A tryptophan on a strand of the bacterial large ribosomal subunit protein bL9 marked this site, with a leucine, a phenylalanine and a glutamine on a nearby strand. The binder was a nanobody, numbered sequentially along its chain, as was the target. All structures and binding outcomes here were computed, and none was measured.

Target sequence: MRKEKGMKIILKEDVKGLGKAGAIVNVAEGYGRNFLLPQKKAVDATPDNLKKAEKEKKKEEEKQKHLIVDAQELAKKVNEYSITISRQVGEGEKMFGAVTSSDIAEALKKEGINIDKRQVYIEKPIKDLGLFQVPIKIHQDITSLLKVWIVKA

Starting nanobody: QVQLQESGGGLVQAGDSLRLSCTTSGSTFSDYDFGWFRQAPGEEREFGASISRGGVTNYADSVKGRFTISRDNAKNTVYLQMNSLKAEDTAVYYCAAWLAGSRGGGRIKVYWGQGTQVTVSS

This is the structural model for those sequences.
């Protein structure tokens, strides 16, 4: 039985089937030397490179912690917030237009809250007047419930 | 089921102040957010102000700086302090309540009082 010689590398970017950036993996030597290293998708797992990788990992972890804290603060603000959207209605308080995630995102922007419409989760455009709770995805695993009053203009 | 009773309405002159009260019963007051709405003759019901369980307030542009919503959990009462009243503030004022806290998206059940009349003569 013949075993191909491997080498230990540190990924500099996500590589499908291998791992995420920063991961230490063993690969076939030809794959590492002729593909990953020359294309700068990885570096050799030398003592100096391992030290650099740990430093970069630590820096990235601190960045992610700050992003989560900022998201939690925004989530608290949005969770207590309410907006009012006016719509023209016909008989029986039936709206002539629906309220979409774009409408909600635009209303939030006017209040100084920058939220992309893809972060606004409604199953279907809202066609009725009233009070609605609308999920807003602030960050991965962080969702707020925005109160939206839809009132007659 | 929360029940709401407004009081404090009446006839006042432009420039006067008036304080409305909304007393709750039939449920735990601290579980609710509250709001004040108004309806002028021939008009539809209009948002005025709201206050969350945590005390966060929101106001319609037409009343900002003149009206103040507050809540007193010890007295199970929500107030609307109305200053610098104008003839255009003439309306029936309704207290509204809805459950606070996180639930999924969708329509929220709003409980309404019967209203109290405020008339501002010029």
């Amino acid at each position: 039985m013949r075993k191909e010689k491997g080498m230990k590398i540190i990924l500099k970017e996500d590589v499908k089937g291998l791992g995420k950036a920063g991961a230490i993996v063993n690969v076939a030597e030809g794959y590492g030397r002729n593909f990953l290293l020359p294309q700068k998708k990885a570096v050799d797992a030398t003592p100096d490179n391992l030290k650099k990788a740990e430093k970069e990992k630590k820096k990235e972890e601190e960045k992610q912690k700050h992003l989560i804290v900022d998201a939690q603060e925004l989530a608290k603000k949005v969770n207590e917030y309410s907006i009012t959207i006016s719509r023209q209605v016909g008989e029986g308080e039936k709206m002539f237009g629906a309220v979409t995630s774009s409408d909600i995102a635009e209303a939030l922007k006017k209040e100084g809250i920058n939220i992309d419409k893809r972060q606004v989760y409604i199953e279907k455009p809202i066609k009725d007047l009233g009070l609605f709770q609308v999920p807003i995805k602030i960050h991965q695993d962080i969702t707020s419930l925005l109160k939206v009053w839809i009132v007659k203009a | 089921q929360v029940q709401l009773q407004e009081s404090g309405g009446g006839l006042v002159q432009a420039g006067d102040s008036l304080r409305l009260s909304c007393t709750t019963s039939g449920s735990t007051f601290s579980d609710y957010d509250f709001g004040w709405f108004r309806q002028a003759p021939g008009e539809e019901r209009e948002f005025g102000a709201s206050i969350s369980r945590g005390g966060v307030t929101n106001y319609a542009d037409s009343v900002k700086g003149r009206f103040t919503i507050s809540r007193d959990n010890a007295k199970n009462t929500v107030y609307l302090q109305m200053n610098s009243l104008k003839a255009e503030d003439t309306a029936v004022y309704y207290c509204a309540a809805w459950l606070a806290g996180s639930r999924g998206g969708g329509r929220i059940k709003v409980y309404w009082g019967q209203g109290t009349q405020v008339t501002v003569s010029s």

Initially, the binder's F37, W98 and V110 lay against target W149. Its third binding loop, CDR3, also made backbone-to-backbone hydrogen bonds from G106 to target Q133 and from I108 to target L131.

## Design 1

I'd call W98H/G106N/R107Y, all in CDR3, a predicted winner for binding. The smaller H98 kept target L131 and W149 but lost K147. N106 preserved the backbone bond to Q133, and Y107 kept both the F132 contact and the hydrogen bond to L129's backbone. Binder V56 left target E80, while framework F47 gained S82 and T84, and V110 gained G130. These added contacts may explain the improvement, though no single mutation could be credited. This became the current lead.

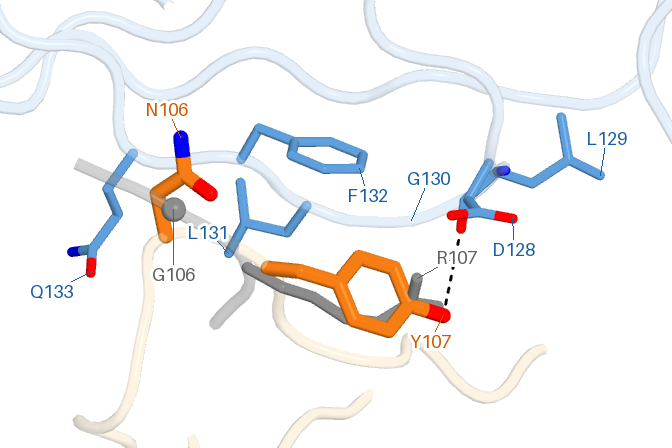
R107Y and G106N beside target D128 to Q133, with old side chains gray, new ones orange and target residues blue. Here and below, any dashes link polar atoms that lie close in one sampled model; only those that persist from model to model count as bonds in the text.

## Design 2

Per the model, A100G/G104P probably enhanced recognition of the target. Neither CDR3 position had made steady contact, and G100 still made none, but P104 now rested on target L145. Proline offers a nonpolar ring and restricts the backbone, and either property may have helped. Binder Y107 traded its L129 bond for contact with D128. Both mutations were carried forward.

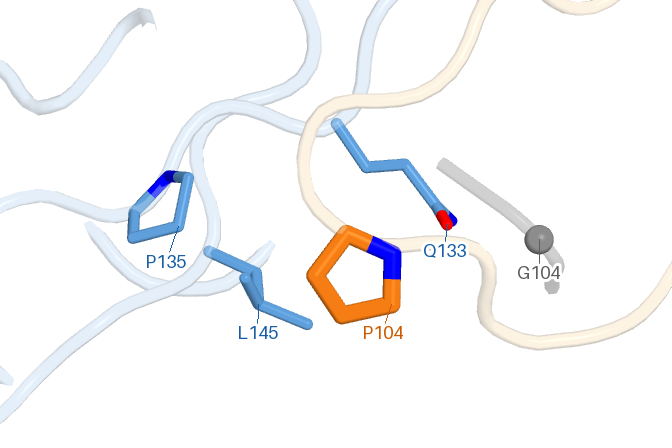
G104P near target Q133, P135 and L145, with the old binder laid onto the new pose.

## Design 3

With R103K/Y107T adopted, the binder was predicted to bind much more loosely. R103's backbone had bonded to target Q133, which K103 only grazed despite keeping the positive charge. The short T107 retained F132 but lost D128. New contacts from binder N58 to target E80 and from W112 to W149 evidently did not compensate.

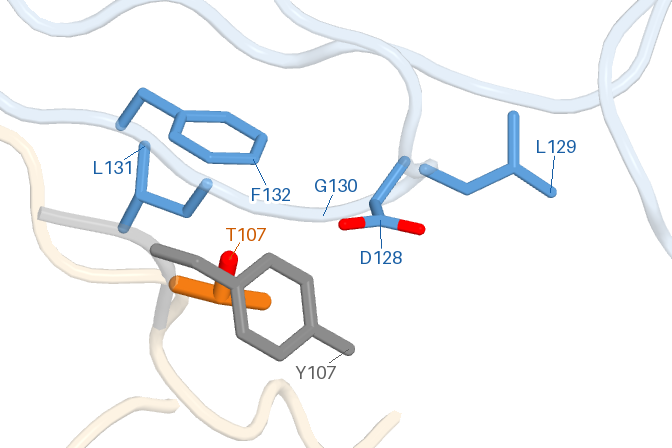
Y107T beside target D128 to F132.

## Design 4

For this binder, H98D/Y107H greatly hindered predicted binding. D98 kept target L131 but lost W149, whereas H107 held D128 and F132 and regained the L129 backbone bond. Suspicion therefore fell on position 98, where a small, charged carboxylate seemed a poor partner for leucine and tryptophan, although it was not tested alone.

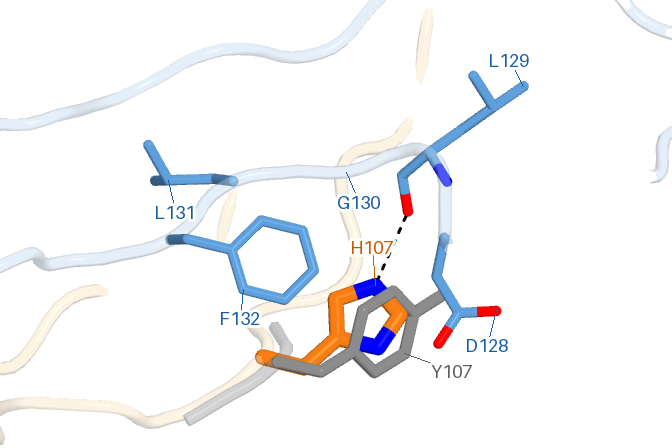
Y107H beside target D128 to F132.

## Design 5

In the H98W/N106G/Y107P variant, modelled binding was far weaker than in the current lead. W98 kept target L131 and W149, and position 106 had been only lightly engaged. P107 retained F132 but lost D128. Binder P104 also left L145, and G105 and I108 lost contacts with Q133. A proline here, rigid and lacking a backbone NH, may have distorted the loop.

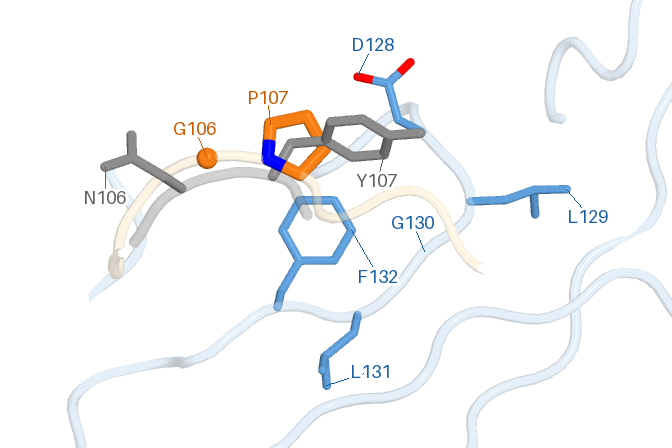
Y107P and N106G beside target D128 to F132.

## Design 6

On a quick pass, G105A/Y107T/I108P seemed to hurt predicted binding badly. The model could not place this variant reliably. In the current lead, G105 and I108 bonded backbone to backbone with target Q133 and L131, and Y107 touched D128 and F132. Proline cannot donate a backbone hydrogen bond and alanine allows fewer conformations than glycine, so that pairing may have been disrupted.

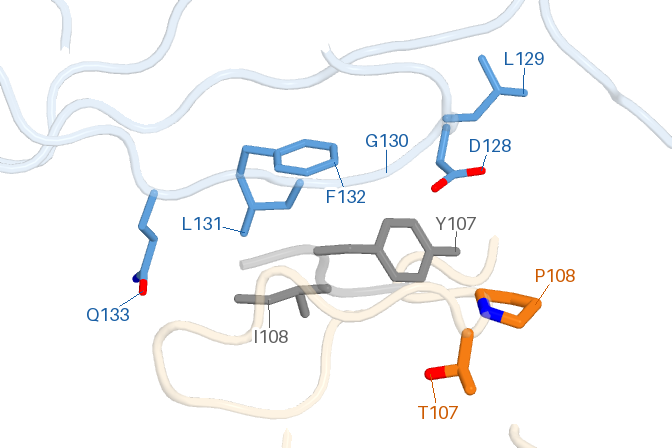
Y107T and I108P near target D128 to Q133, with the variant laid onto the earlier design's pose.

## Design 7

I'd call N58Q/P104H a heavy loser for predicted binding. In CDR2, N58 had only brushed target E80, while the longer Q58 reached Y81 and S82 and bonded to the latter's backbone. H104, however, lost the proline's contact with L145. Binder R103 and G105 lost their Q133 bonds, though N106 gained one, and F47 lost its bond to T84. These losses apparently outweighed the gains.

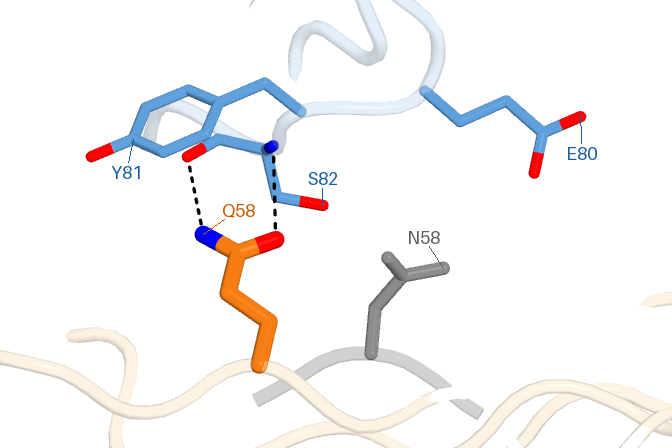
N58Q beside target E80, Y81 and S82.

## Design 8

Per the model, H98L/S102Q/V110Y probably impaired recognition severely. No dependable binding arrangement emerged. S102 had been peripheral, but H98 and V110 had both covered target L131 and W149. A bulky tyrosine replacing valine might have crowded that patch, though the cause remained unresolved.

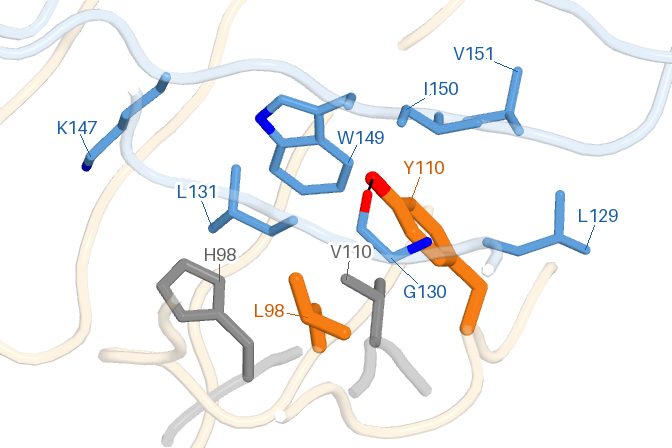
V110Y and H98L with target residues including L131, K147 and W149.

## Design 9

Once R103L/Y107I/V110L was introduced, the binder was expected to bind far more loosely. Its position on the target became uncertain. The replaced residues had bonded to target Q133, touched D128 and F132, and covered G130, L131 and W149, respectively. All the replacements were aliphatic, suggesting that nonpolar side chains alone did not ensure a fit.

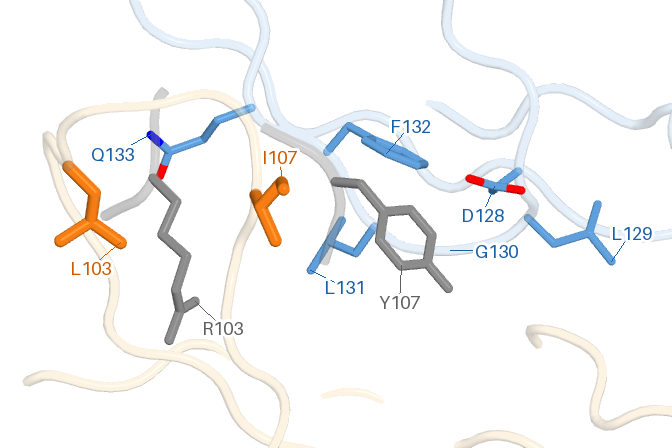
Y107I and R103L with target D128 to Q133.

## Design 10

For this binder, H98W/S102R/Y107R was a major hindrance to computed binding. The model settled on no trustworthy complex. W98 and R107 had both contacted the target in the starting design, so their return might have suited the altered loop poorly, or the long, charged R102 might have interfered near target Q133 and L145. The contacts could not decide this.

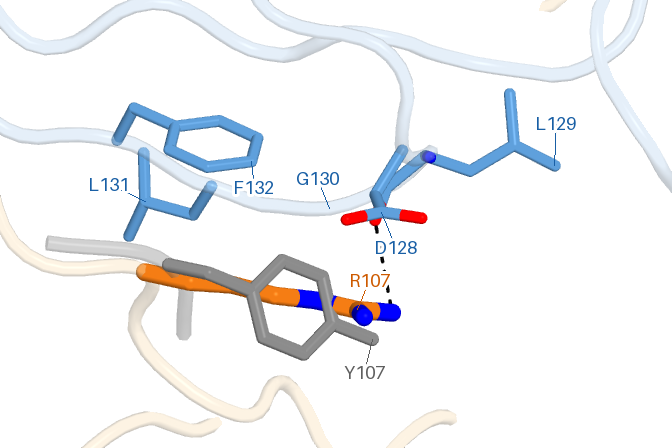
Y107R with target D128 to F132.

## Design 11

In the S102T/Y107Q/I108F variant, predicted binding was stronger than in the current lead. T102, like serine, only skimmed target Q133 and L145. Q107 kept D128 and F132 and restored the L129 backbone bond, plausibly suiting a spot with both polar and aromatic partners. F108 preserved the L131 backbone bond and set a broader side chain against L131 and Q133. Their separate contributions were unknown, and all three entered the current lead.

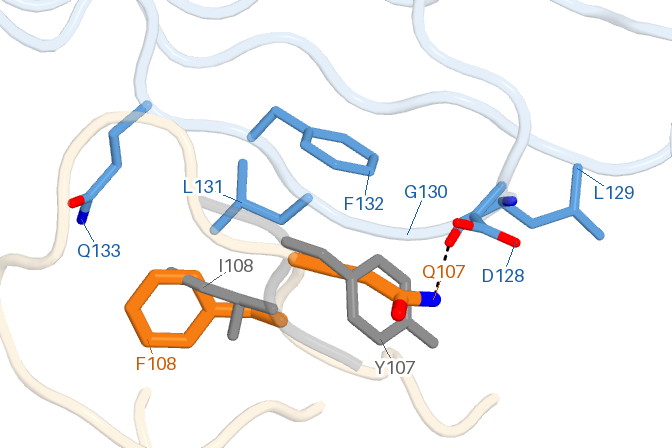
Y107Q and I108F beside target D128 to Q133.

## Design 12

At first look, P104A/F108L seemed to hurt modelled binding considerably. A104 touched target P135 instead of L145, while L108 kept phenylalanine's partners. Binder Q107 lost D128 and V110 lost G130. A new salt bridge from binder D33 to target K147, and hydrogen bonds from E44 to S86 and N58 to E80, did not rescue it. CDR3's fit appeared to matter more than these outlying bonds.

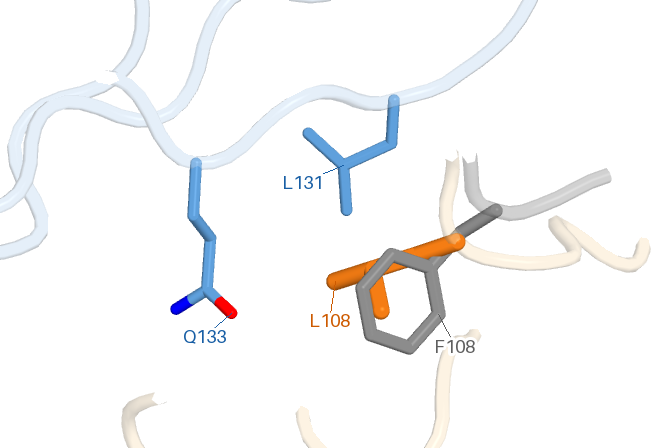
F108L beside target L131 and Q133.

## Design 13

I'd rate G101R/R103F/N106E a big loser for predicted binding. In the current lead, the backbones of G101 and R103 both bonded to target Q133. R101 made no steady contact and F103 only grazed Q133, while E106 stayed marginal, as asparagine had been. The new side chains may have changed the loop shape that presented those backbone groups.

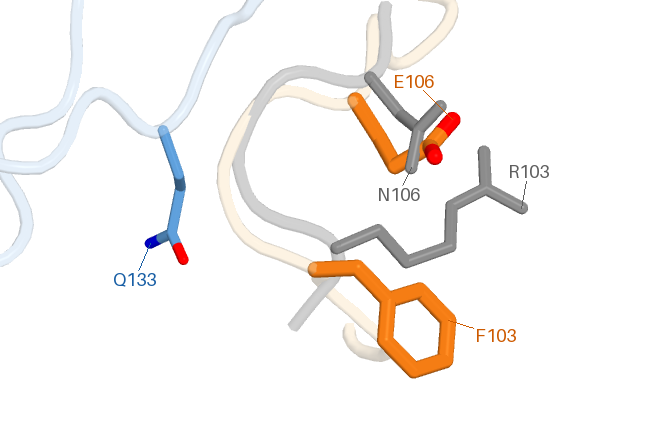
N106E and R103F near target Q133.

## Design 14

Per the model, S50F/G101A/F108L probably impaired recognition sharply. The variant could not be positioned with confidence. It put a large ring in CDR2 where serine had just brushed target K147, replaced the glycine that bonded to Q133, and shrank the side chain over L131. Crowding or an altered loop was plausible, but neither was established.

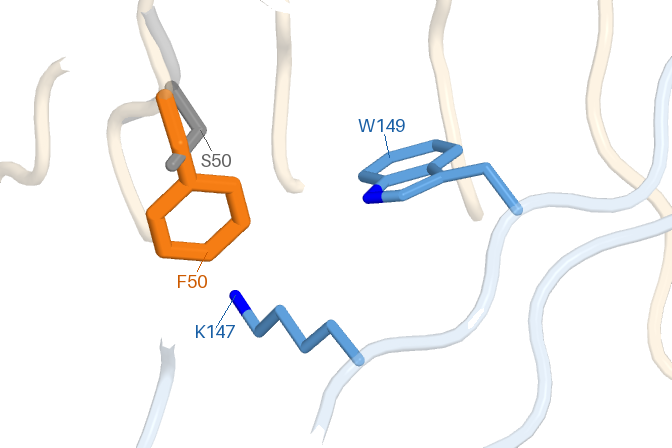
S50F near target K147 and W149, with the variant laid onto the earlier design's pose.

## Design 15

With H98W/T102S in place, the binder was predicted to hold the target much more loosely. W98 still met target L131 and W149, while S102 lost threonine's light contacts. Binder G101 lost its Q133 bond and Q107 lost D128 and L129, although N106 gained a Q133 bond. These two reversions may have acted through loop shape rather than direct contact.

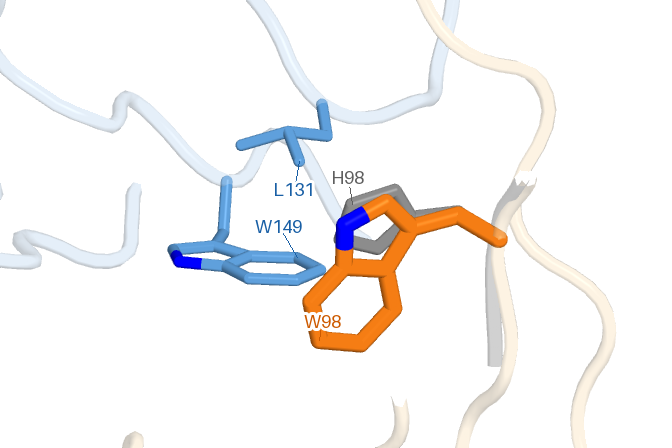
H98W beside target L131 and W149.

## Design 16

For this binder, G101T/T102I/R103L strongly hindered expected binding. T101 and I102 merely brushed target Q133, and L103 made no steady contact, so the backbone bonds from 101 and 103 disappeared. The binder shifted, and Q107 lost D128. Adjacent branched side chains may have prevented the turn that reached Q133.

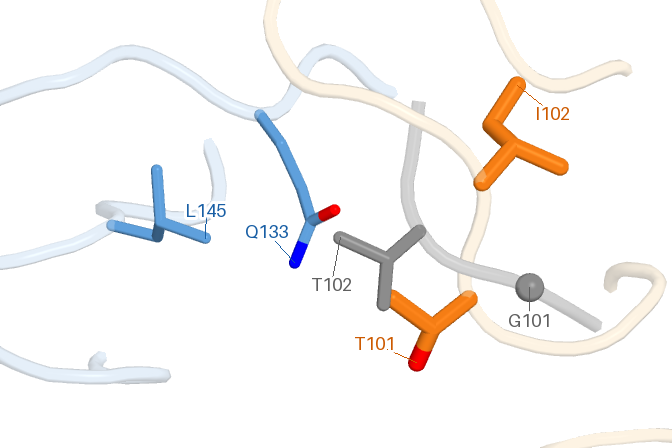
T102I and G101T near target Q133 and L145.

## What the predictions favor

Design 11 was the best overall, with a confidently modelled interface and far better predicted binding than the start. It carried W98H/A100G/S102T/G104P/G106N/R107Q/I108F.

Final nanobody: QVQLQESGGGLVQAGDSLRLSCTTSGSTFSDYDFGWFRQAPGEEREFGASISRGGVTNYADSVKGRFTISRDNAKNTVYLQMNSLKAEDTAVYYCAAHLGGTRPGNQFKVYWGQGTQVTVSS

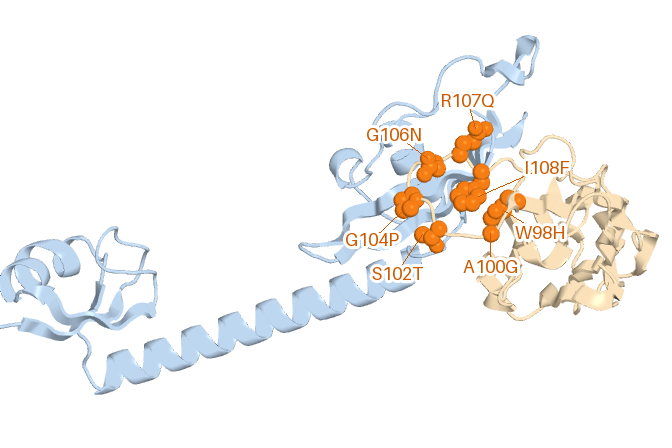
The whole final complex, with the target pale blue, the binder pale orange and side chains that differ from the start as orange spheres.

The predictions favored a CDR3 whose backbone bonded to target Q133 through G101, R103 and G105, and to L131 through F108. They favored histidine at 98 and compact valine at 110 over target L131 and W149, proline at 104 against L145, and a large nonpolar side chain at 108. At 107, glutamine or tyrosine spanned D128 and F132, although histidine did so in a losing design. Framework F37, E44, F47 and W112 completed the interface at target W149, S86, S82 with T84, and V151, respectively.

The predictions argued against replacing G101, R103, P104 or G105, changing H98, enlarging V110, or putting proline at 107 or 108. Because every design combined mutations, these warnings applied to combinations rather than isolated residues. Above all, the predictions favored preserving CDR3's fit along target D128 to Q133 over adding bonds at the edges.